# Designing a nanobody against a putative Se/S carrier protein

Target, a putative Se/S carrier protein-like domain-containing protein from Oscillospiraceae: MGKSYLIIAKNTGQMMLVDKIMRDNGIKTEIVPAPPRPGMACTKAVKISDSGLSLGKQLLSEKKVEVNSIVADEALVLGAFINSKLN

Starting nanobody, numbered sequentially along the chain: DVQLQESGGGSVQAGGSLTLSCTASGLDVDNYFLGWYRQAPGKERELIATITPFYEPYYKDSVQGRFIITRDNTGDNTKSTVTLQMNRLKPEDTAVYYCNTYDVLTRKETWGQGTRVTVSS

All structures and changes in binding described here are predictions, not measurements.

## 1. Tyr55→Asp/Pro57→Thr/Leu105→Glu

In the nanobody's CDR2, Tyr55 grazes target Pro38 and Asn68, and Pro57 grazes Pro38. Leu105, in CDR3, rests against target Lys3. The mutant ranks far worse than the starting design, which remains the current lead, and it cannot be docked with confidence. Few direct contacts are at stake, so one possibility is that losing the rigid proline loosens CDR2.

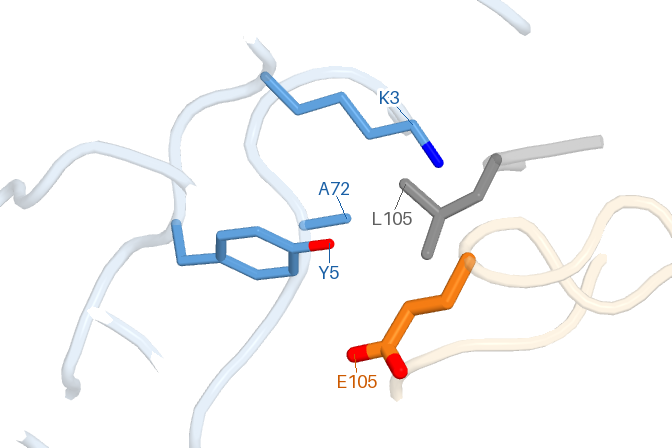
Leu105→Glu with target Lys3, Tyr5 and Ala72; close-ups show old side chains in gray, new ones in orange and target residues in blue. Throughout, dashed lines are the polar contacts of just the one model drawn; the text counts only contacts that most of the models share.

## 2. Asp30→Glu/Tyr58→His

Asp30 in CDR1 lies against target Ser69, while Tyr58 in CDR2 covers target Asn83 and Leu86. This pair ranks worse, with no reliable binding geometry. Glutamate keeps the charge but may reach too far, and histidine offers the target helix a smaller, more polar ring. Either could be responsible.

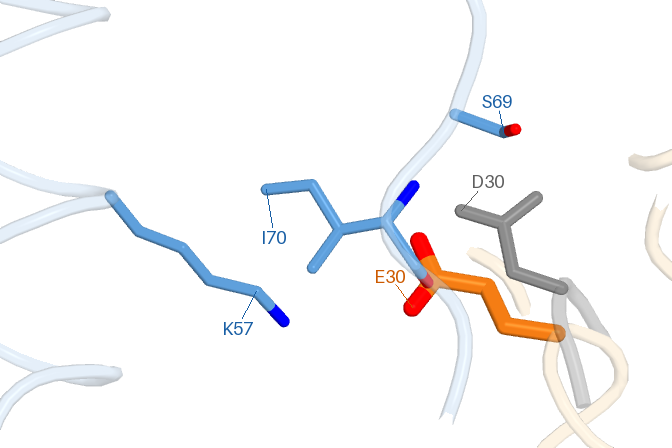
Asp30→Glu with target Lys57, Ser69 and Ile70.

## 3. Tyr102→Arg/Leu105→Tyr

Both mutations fall in CDR3, where Tyr102 meets target Leu78 and Ile82, and Leu105 meets Lys3. The result ranks worse than the current lead, and its placement is uncertain. Arginine brings a charge toward two hydrophobic side chains, which is plausibly costly, though the bulkier ring at 105 may also contribute.

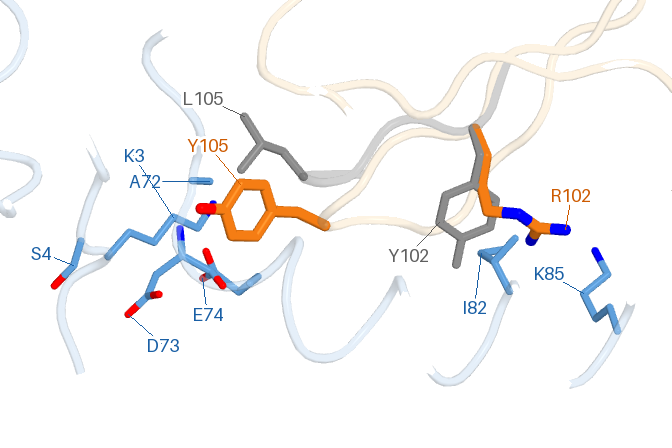
Leu105→Tyr/Tyr102→Arg laid onto the earlier design's pose, with target residues including Lys3, Glu74, Ile82 and Lys85.

## 4. Tyr59→Pro/Leu105→Thr

Tyr59 of CDR2 only brushes target Leu86 and Asn87, and Leu105 leans on target Lys3. The mutant ranks far worse and yields no trustworthy complex. Proline restricts the backbone and removes its amide hydrogen, so it may distort the stretch of nanobody that meets the end of the target helix.

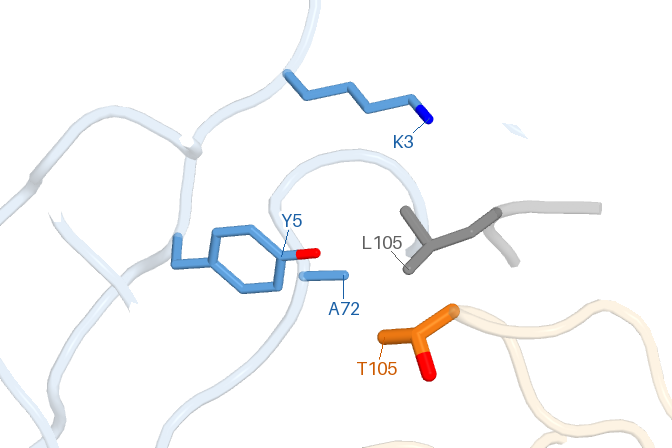
Leu105→Thr with target Lys3, Tyr5 and Ala72.

## 5. Asn31→Gly/Phe54→Leu

Asn31 in CDR1 contacts target Val71 and hydrogen-bonds to the backbone of Ala72. Phe54 in CDR2 sits among target Leu6, Pro35, Val71, Ala75 and Leu76. Replacing both gives a design that ranks worse, without a dependable pose. Glycine has no side chain to make that bond, and leucine, although hydrophobic, probably fills the pocket less fully than a ring.

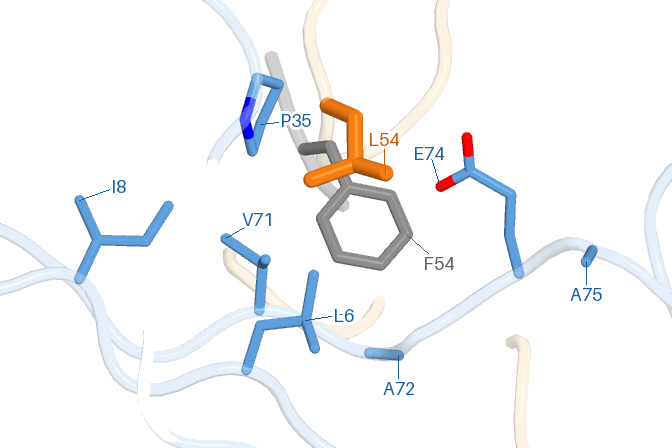
Phe54→Leu with target residues including Leu6, Pro35, Val71 and Ala75.

## 6. Asp28→Gly/Phe33→Pro

Within CDR1, Asp28 has marginal contact with target Lys57, whereas Phe33 lies across target Ala75, Leu78, Gly79 and Ile82. The mutant ranks far worse, and its position on the target is unresolved. Phe33 is the likelier loss: proline cannot cover the same hydrophobic helix face and may also bend the nanobody's backbone.

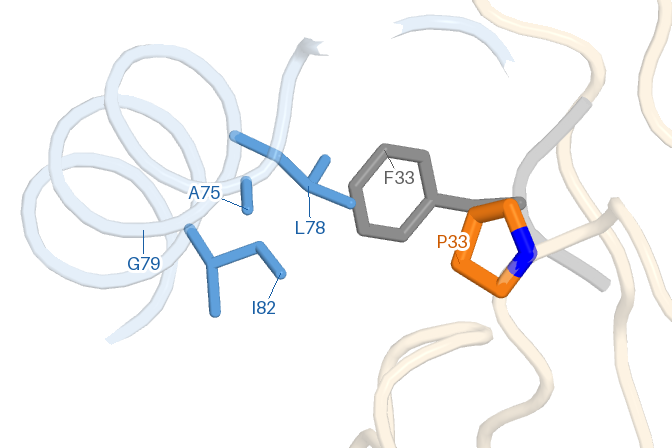
Phe33→Pro with target Ala75, Leu78, Gly79 and Ile82.

## 7. Tyr55→Gly/Arg107→Lys

Tyr55 in CDR2 skims target Pro38 and Asn68, and Arg107 in CDR3 lies along target Leu78. Against the current lead, this combination ranks worse, and no convincing complex emerges. Lysine preserves the charge and a long hydrocarbon stem, so suspicion falls more on glycine, which could make the backbone beside Phe54 too flexible.

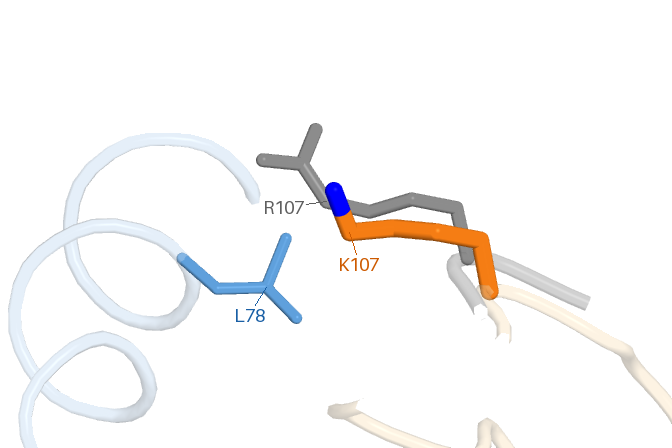
Arg107→Lys with target Leu78.

## 8. Phe54→His/Tyr55→Leu

These CDR2 neighbors differ in exposure to the target: Phe54 occupies the pocket around Leu6, Val71 and Leu76, while Tyr55 just reaches Pro38 and Asn68. The double mutant ranks far worse and has no well-defined pose. Histidine is aromatic, but its ring nitrogens need polar partners that this hydrophobic pocket is unlikely to supply.

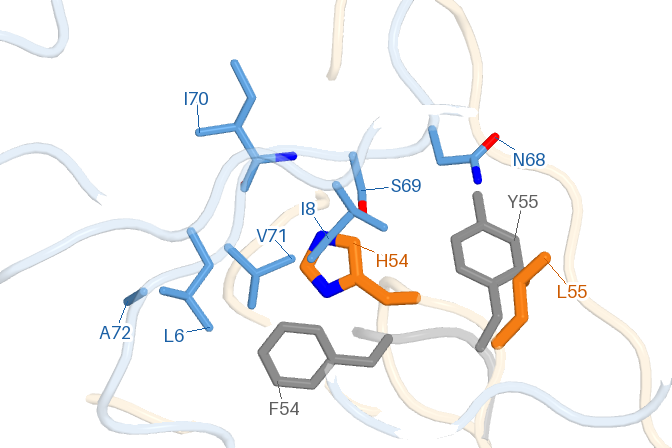
Phe54→His/Tyr55→Leu laid onto the earlier design's pose, with target Leu6, Ile8 and Asn68 through Ala72.

## 9. Tyr32→Leu/Tyr55→Asp/Leu105→Glu

Tyr32 in CDR1 has no consistent contact with the target. Tyr55 grazes target Pro38 and Asn68, and Leu105 rests against Lys3. This mutant ranks better and becomes the current lead, carrying all three mutations forward.

Glu105 now hydrogen-bonds to target Tyr5, whose hydroxyl is a natural partner for a carboxylate. Asp55 lightly touches target Arg37, and the backbone of nanobody Phe54 gains a hydrogen bond to that arginine. Leu32 still makes no steady contact. Acidic residues plausibly suit these edges, near the target's Lys3 and Arg37.

Mutant 1 had the same two acids. The difference therefore points to harm from Pro57→Thr, indirect help from Tyr32→Leu, or both.

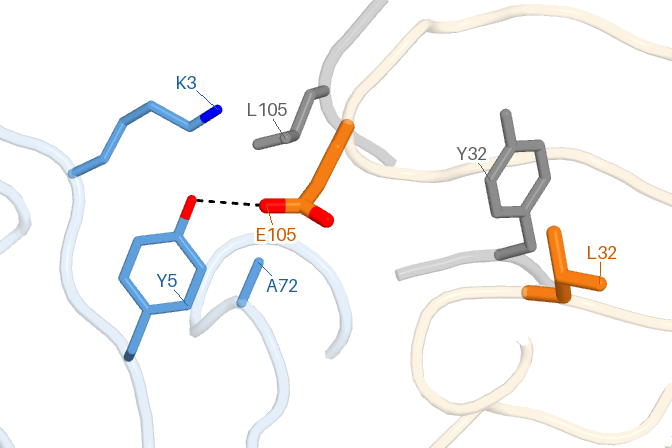
Leu105→Glu/Tyr32→Leu with target Lys3, Tyr5 and Ala72.

## 10. Asn31→Lys/Phe33→Leu

In the current lead, Asn31 hydrogen-bonds to the backbone of target Ile70 and Ala72 and touches Val71. Phe33 spans the target helix from Ala75 to Ile82. With both changed, the design ranks far worse and cannot be placed reliably. Lysine lacks asparagine's ability to both donate and accept hydrogen bonds, and leucine probably covers less of the helix.

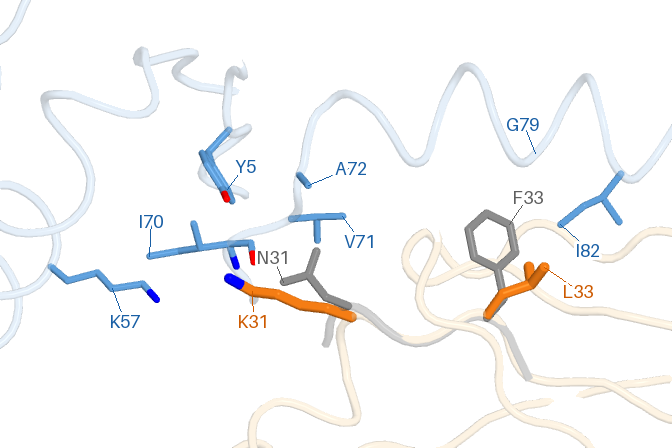
Phe33→Leu/Asn31→Lys laid onto the earlier design's pose, with target residues including Ile70, Ala72, Gly79 and Ile82.

## 11. Tyr58→Lys/Val104→Thr/Glu105→Asp

Tyr58 contacts target Asn83. In CDR3, Val104 sits against target Ala75 and Leu78, and Glu105 bonds to Tyr5. The triple mutant ranks far worse, leaving the binding mode uncertain. Each mutation has a possible cost: lysine puts a charge against the helix, threonine brings a hydroxyl to a hydrophobic spot, and aspartate may fall short of Tyr5.

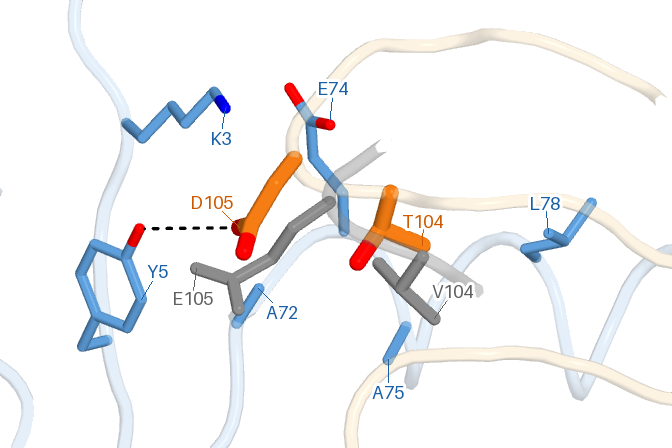
Val104→Thr/Glu105→Asp with target residues including Tyr5, Ala75 and Leu78.

## 12. Glu56→Ile/Arg107→Lys

Glu56 in CDR2 makes only glancing contact with target Pro35, and Arg107 now forms a salt bridge with target Glu74. The pair ranks better, and both mutations enter the current lead.

Ile56 settles against Pro35, whose nonpolar ring should suit a hydrocarbon more than a carboxylate. Lys107 keeps the salt bridge, although it lies close to the like-charged target Lys3. Elsewhere, nanobody Tyr58 gains contact with target Gly79, while nanobody Thr50 loses Ile82. Isoleucine is an appealing explanation, but neither mutation is tested alone. Lys107 also appears in mutant 7, so its presence does not decide the outcome by itself.

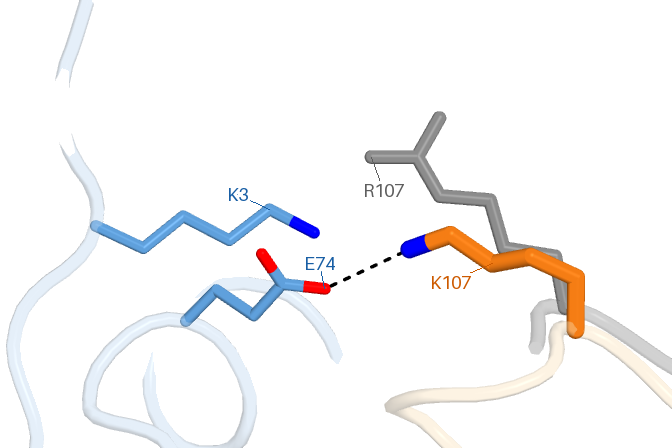
Arg107→Lys with target Lys3 and Glu74.

## 13. Tyr58→Gln/Glu105→Leu

Tyr58 lies over target Gly79 and Asn83, and Glu105 both contacts and hydrogen-bonds to target Tyr5. The mutant ranks about the same, so the current lead is retained.

Gln58 keeps the Asn83 contact and hydrogen-bonds to the backbone of Gly79. Leu105 touches Tyr5 without the hydrogen bond, and the backbone of nanobody Tyr59 gains a bond to target Asn87. Gains and losses may be cancelling. Neither a ring at 58 nor an acid at 105 seems indispensable.

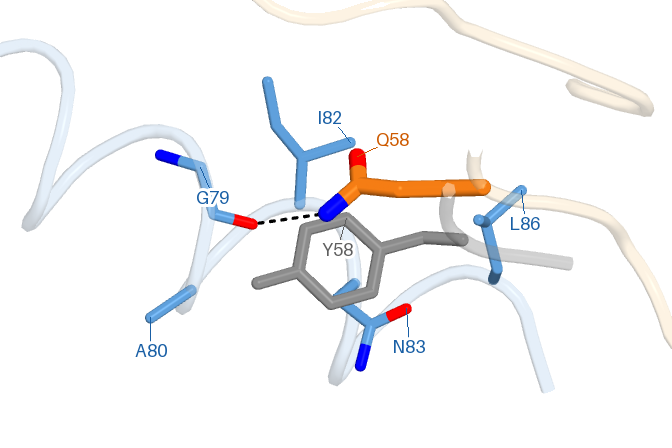
Tyr58→Gln with target residues including Gly79, Asn83 and Leu86.

## 14. Asp30→Thr/Phe33→Met/Phe54→Tyr

Asp30 touches target Ser69 and hydrogen-bonds to the backbone of Ile70. Phe33 covers the helix around target Gly79, and Phe54 fills the pocket by Leu6 and Leu76. This design ranks far worse, with no credible docking. Methionine lacks a flat ring, tyrosine may bury an unpaired hydroxyl, and threonine could miss the backbone bond. Their effects cannot be separated.

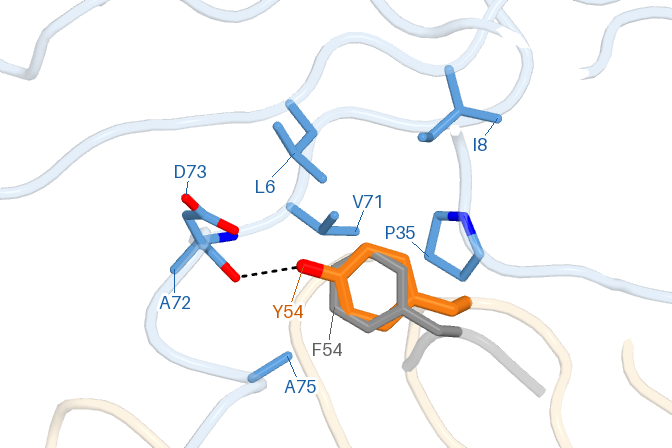
Phe54→Tyr with target residues including Leu6, Ile8, Pro35 and Val71.

## 15. Asp28→Leu/Phe33→Val/Thr52→Gln

Asp28 now forms a salt bridge with target Lys57. Phe33 lies on Ala75, Leu78, Gly79 and Ile82 of the target, and Thr52 in CDR2 just reaches Gly79. The mutant ranks far worse and finds no reliable orientation. Leucine cannot form the salt bridge, valine probably leaves a gap over the helix, and glutamine may crowd it.

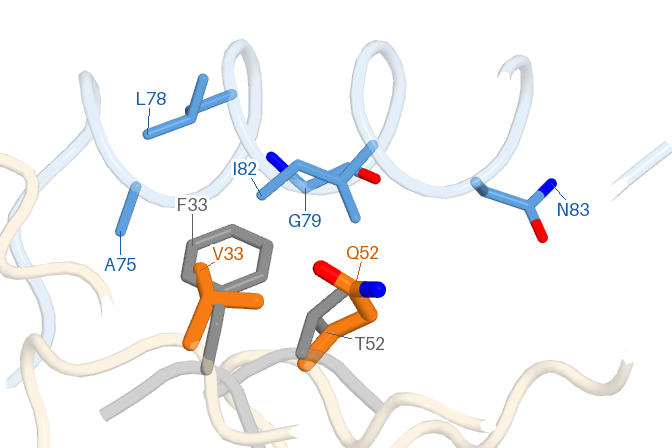
Phe33→Val/Thr52→Gln with target Ala75, Leu78, Gly79, Ile82 and Asn83.

## 16. Asp28→Glu/Phe54→Ser/Tyr58→Asn

Asp28 pairs with target Lys57, Phe54 occupies the hydrophobic pocket, and Tyr58 meets target Gly79 and Asn83. Together these mutations rank far worse, and the complex is poorly determined. Glutamate keeps the charge at 28, and an amide at 58 was tolerated in mutant 13, albeit a longer one. Small, polar serine at 54 is thus the main suspect.

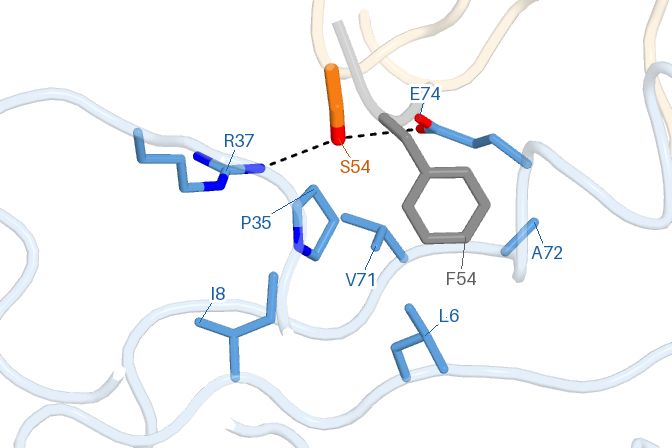
Phe54→Ser with target residues including Leu6, Ile8, Pro35 and Val71.

## 17. Tyr58→Phe/Tyr102→Met

Tyr58 rests on target Gly79 and Asn83, and Tyr102 on target Leu78. The mutant ranks better and takes over as the current lead, with both mutations kept.

Phe58 retains the same partners without a hydroxyl, while Met102 only brushes target Ile82. Nanobody Lys107 gains contact with target Leu78, Glu105 with Ala72, and the Tyr59 backbone hydrogen-bonds to Asn87. The bond from nanobody Asp30 to the target's Ile70 backbone is lost. Removing the ring at 102 may let CDR3 settle differently, but the mutated residues' own contacts do not explain the improvement.

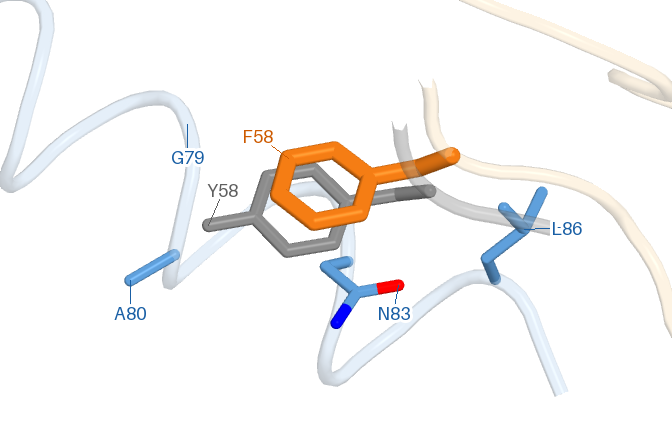
Tyr58→Phe with target Gly79, Ala80, Asn83 and Leu86.

## 18. Asp30→Gln/Phe54→Ser

Asp30 touches target Ser69, and Phe54 is surrounded by target Leu6, Ile8, Pro35, Val71, Ala75 and Leu76. The pair ranks far worse and lacks a convincing pose, so the current lead stands. As in mutant 16, serine probably leaves the pocket largely empty, though the change at 30 may add to the cost.

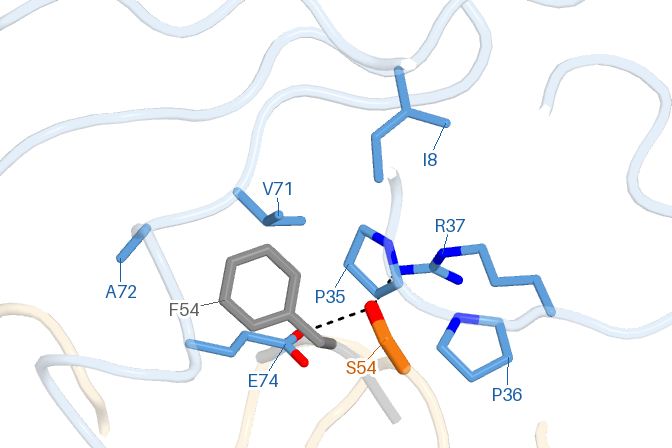
Phe54→Ser with target residues including Ile8, Pro35 and Val71.

## What the target wants from a binder

The best design overall is mutant 17, which ranks far better than the start and has a confidently predicted interface. It carries Tyr32→Leu/Tyr55→Asp/Glu56→Ile/Tyr58→Phe/Tyr102→Met/Leu105→Glu/Arg107→Lys.

Final sequence: DVQLQESGGGSVQAGGSLTLSCTASGLDVDNLFLGWYRQAPGKERELIATITPFDIPFYKDSVQGRFIITRDNTGDNTKSTVTLQMNRLKPEDTAVYYCNTMDVETKKETWGQGTRVTVSS

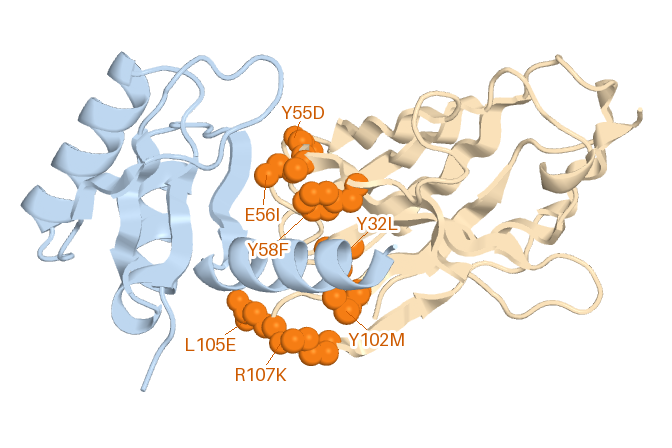
The final complex, with the target in pale blue, the nanobody in pale orange and side chains that differ from the start as orange spheres.

The predictions favor two phenylalanines at the heart of the interface. Nanobody Phe54 fills the pocket formed by target Leu6, Ile8, Pro35, Val71, Ala75 and Leu76, while Phe33 covers the helix face of Ala75, Leu78, Gly79 and Ile82. Every mutant that replaces either ranks worse or far worse, although always with other mutations present. Nanobody Pro53 and Val104 extend this nonpolar surface around target Ala75.

Around that core, the models favor polar groups with specific partners: nanobody Asn31 for the target backbone at Ile70 and Ala72, and a positive charge at 107 for target Glu74. Nanobody Tyr59, Lys60 and Asp61 hydrogen-bond to target Leu86 and Asn87. Other positions allow more choice. Phenylalanine, tyrosine or glutamine can serve at 58, and glutamate or leucine at 105. Aspartate at 55, isoleucine at 56 and methionine at 102 each arrive in a combination that ranks better.

The predictions argue against shrinking either central ring or making it more polar, and against bringing charge to the hydrophobic helix face at 102. They also suggest caution with mutations that alter the CDR2 backbone, such as adding glycine or proline or removing Pro57, even where the side chain hardly meets the target.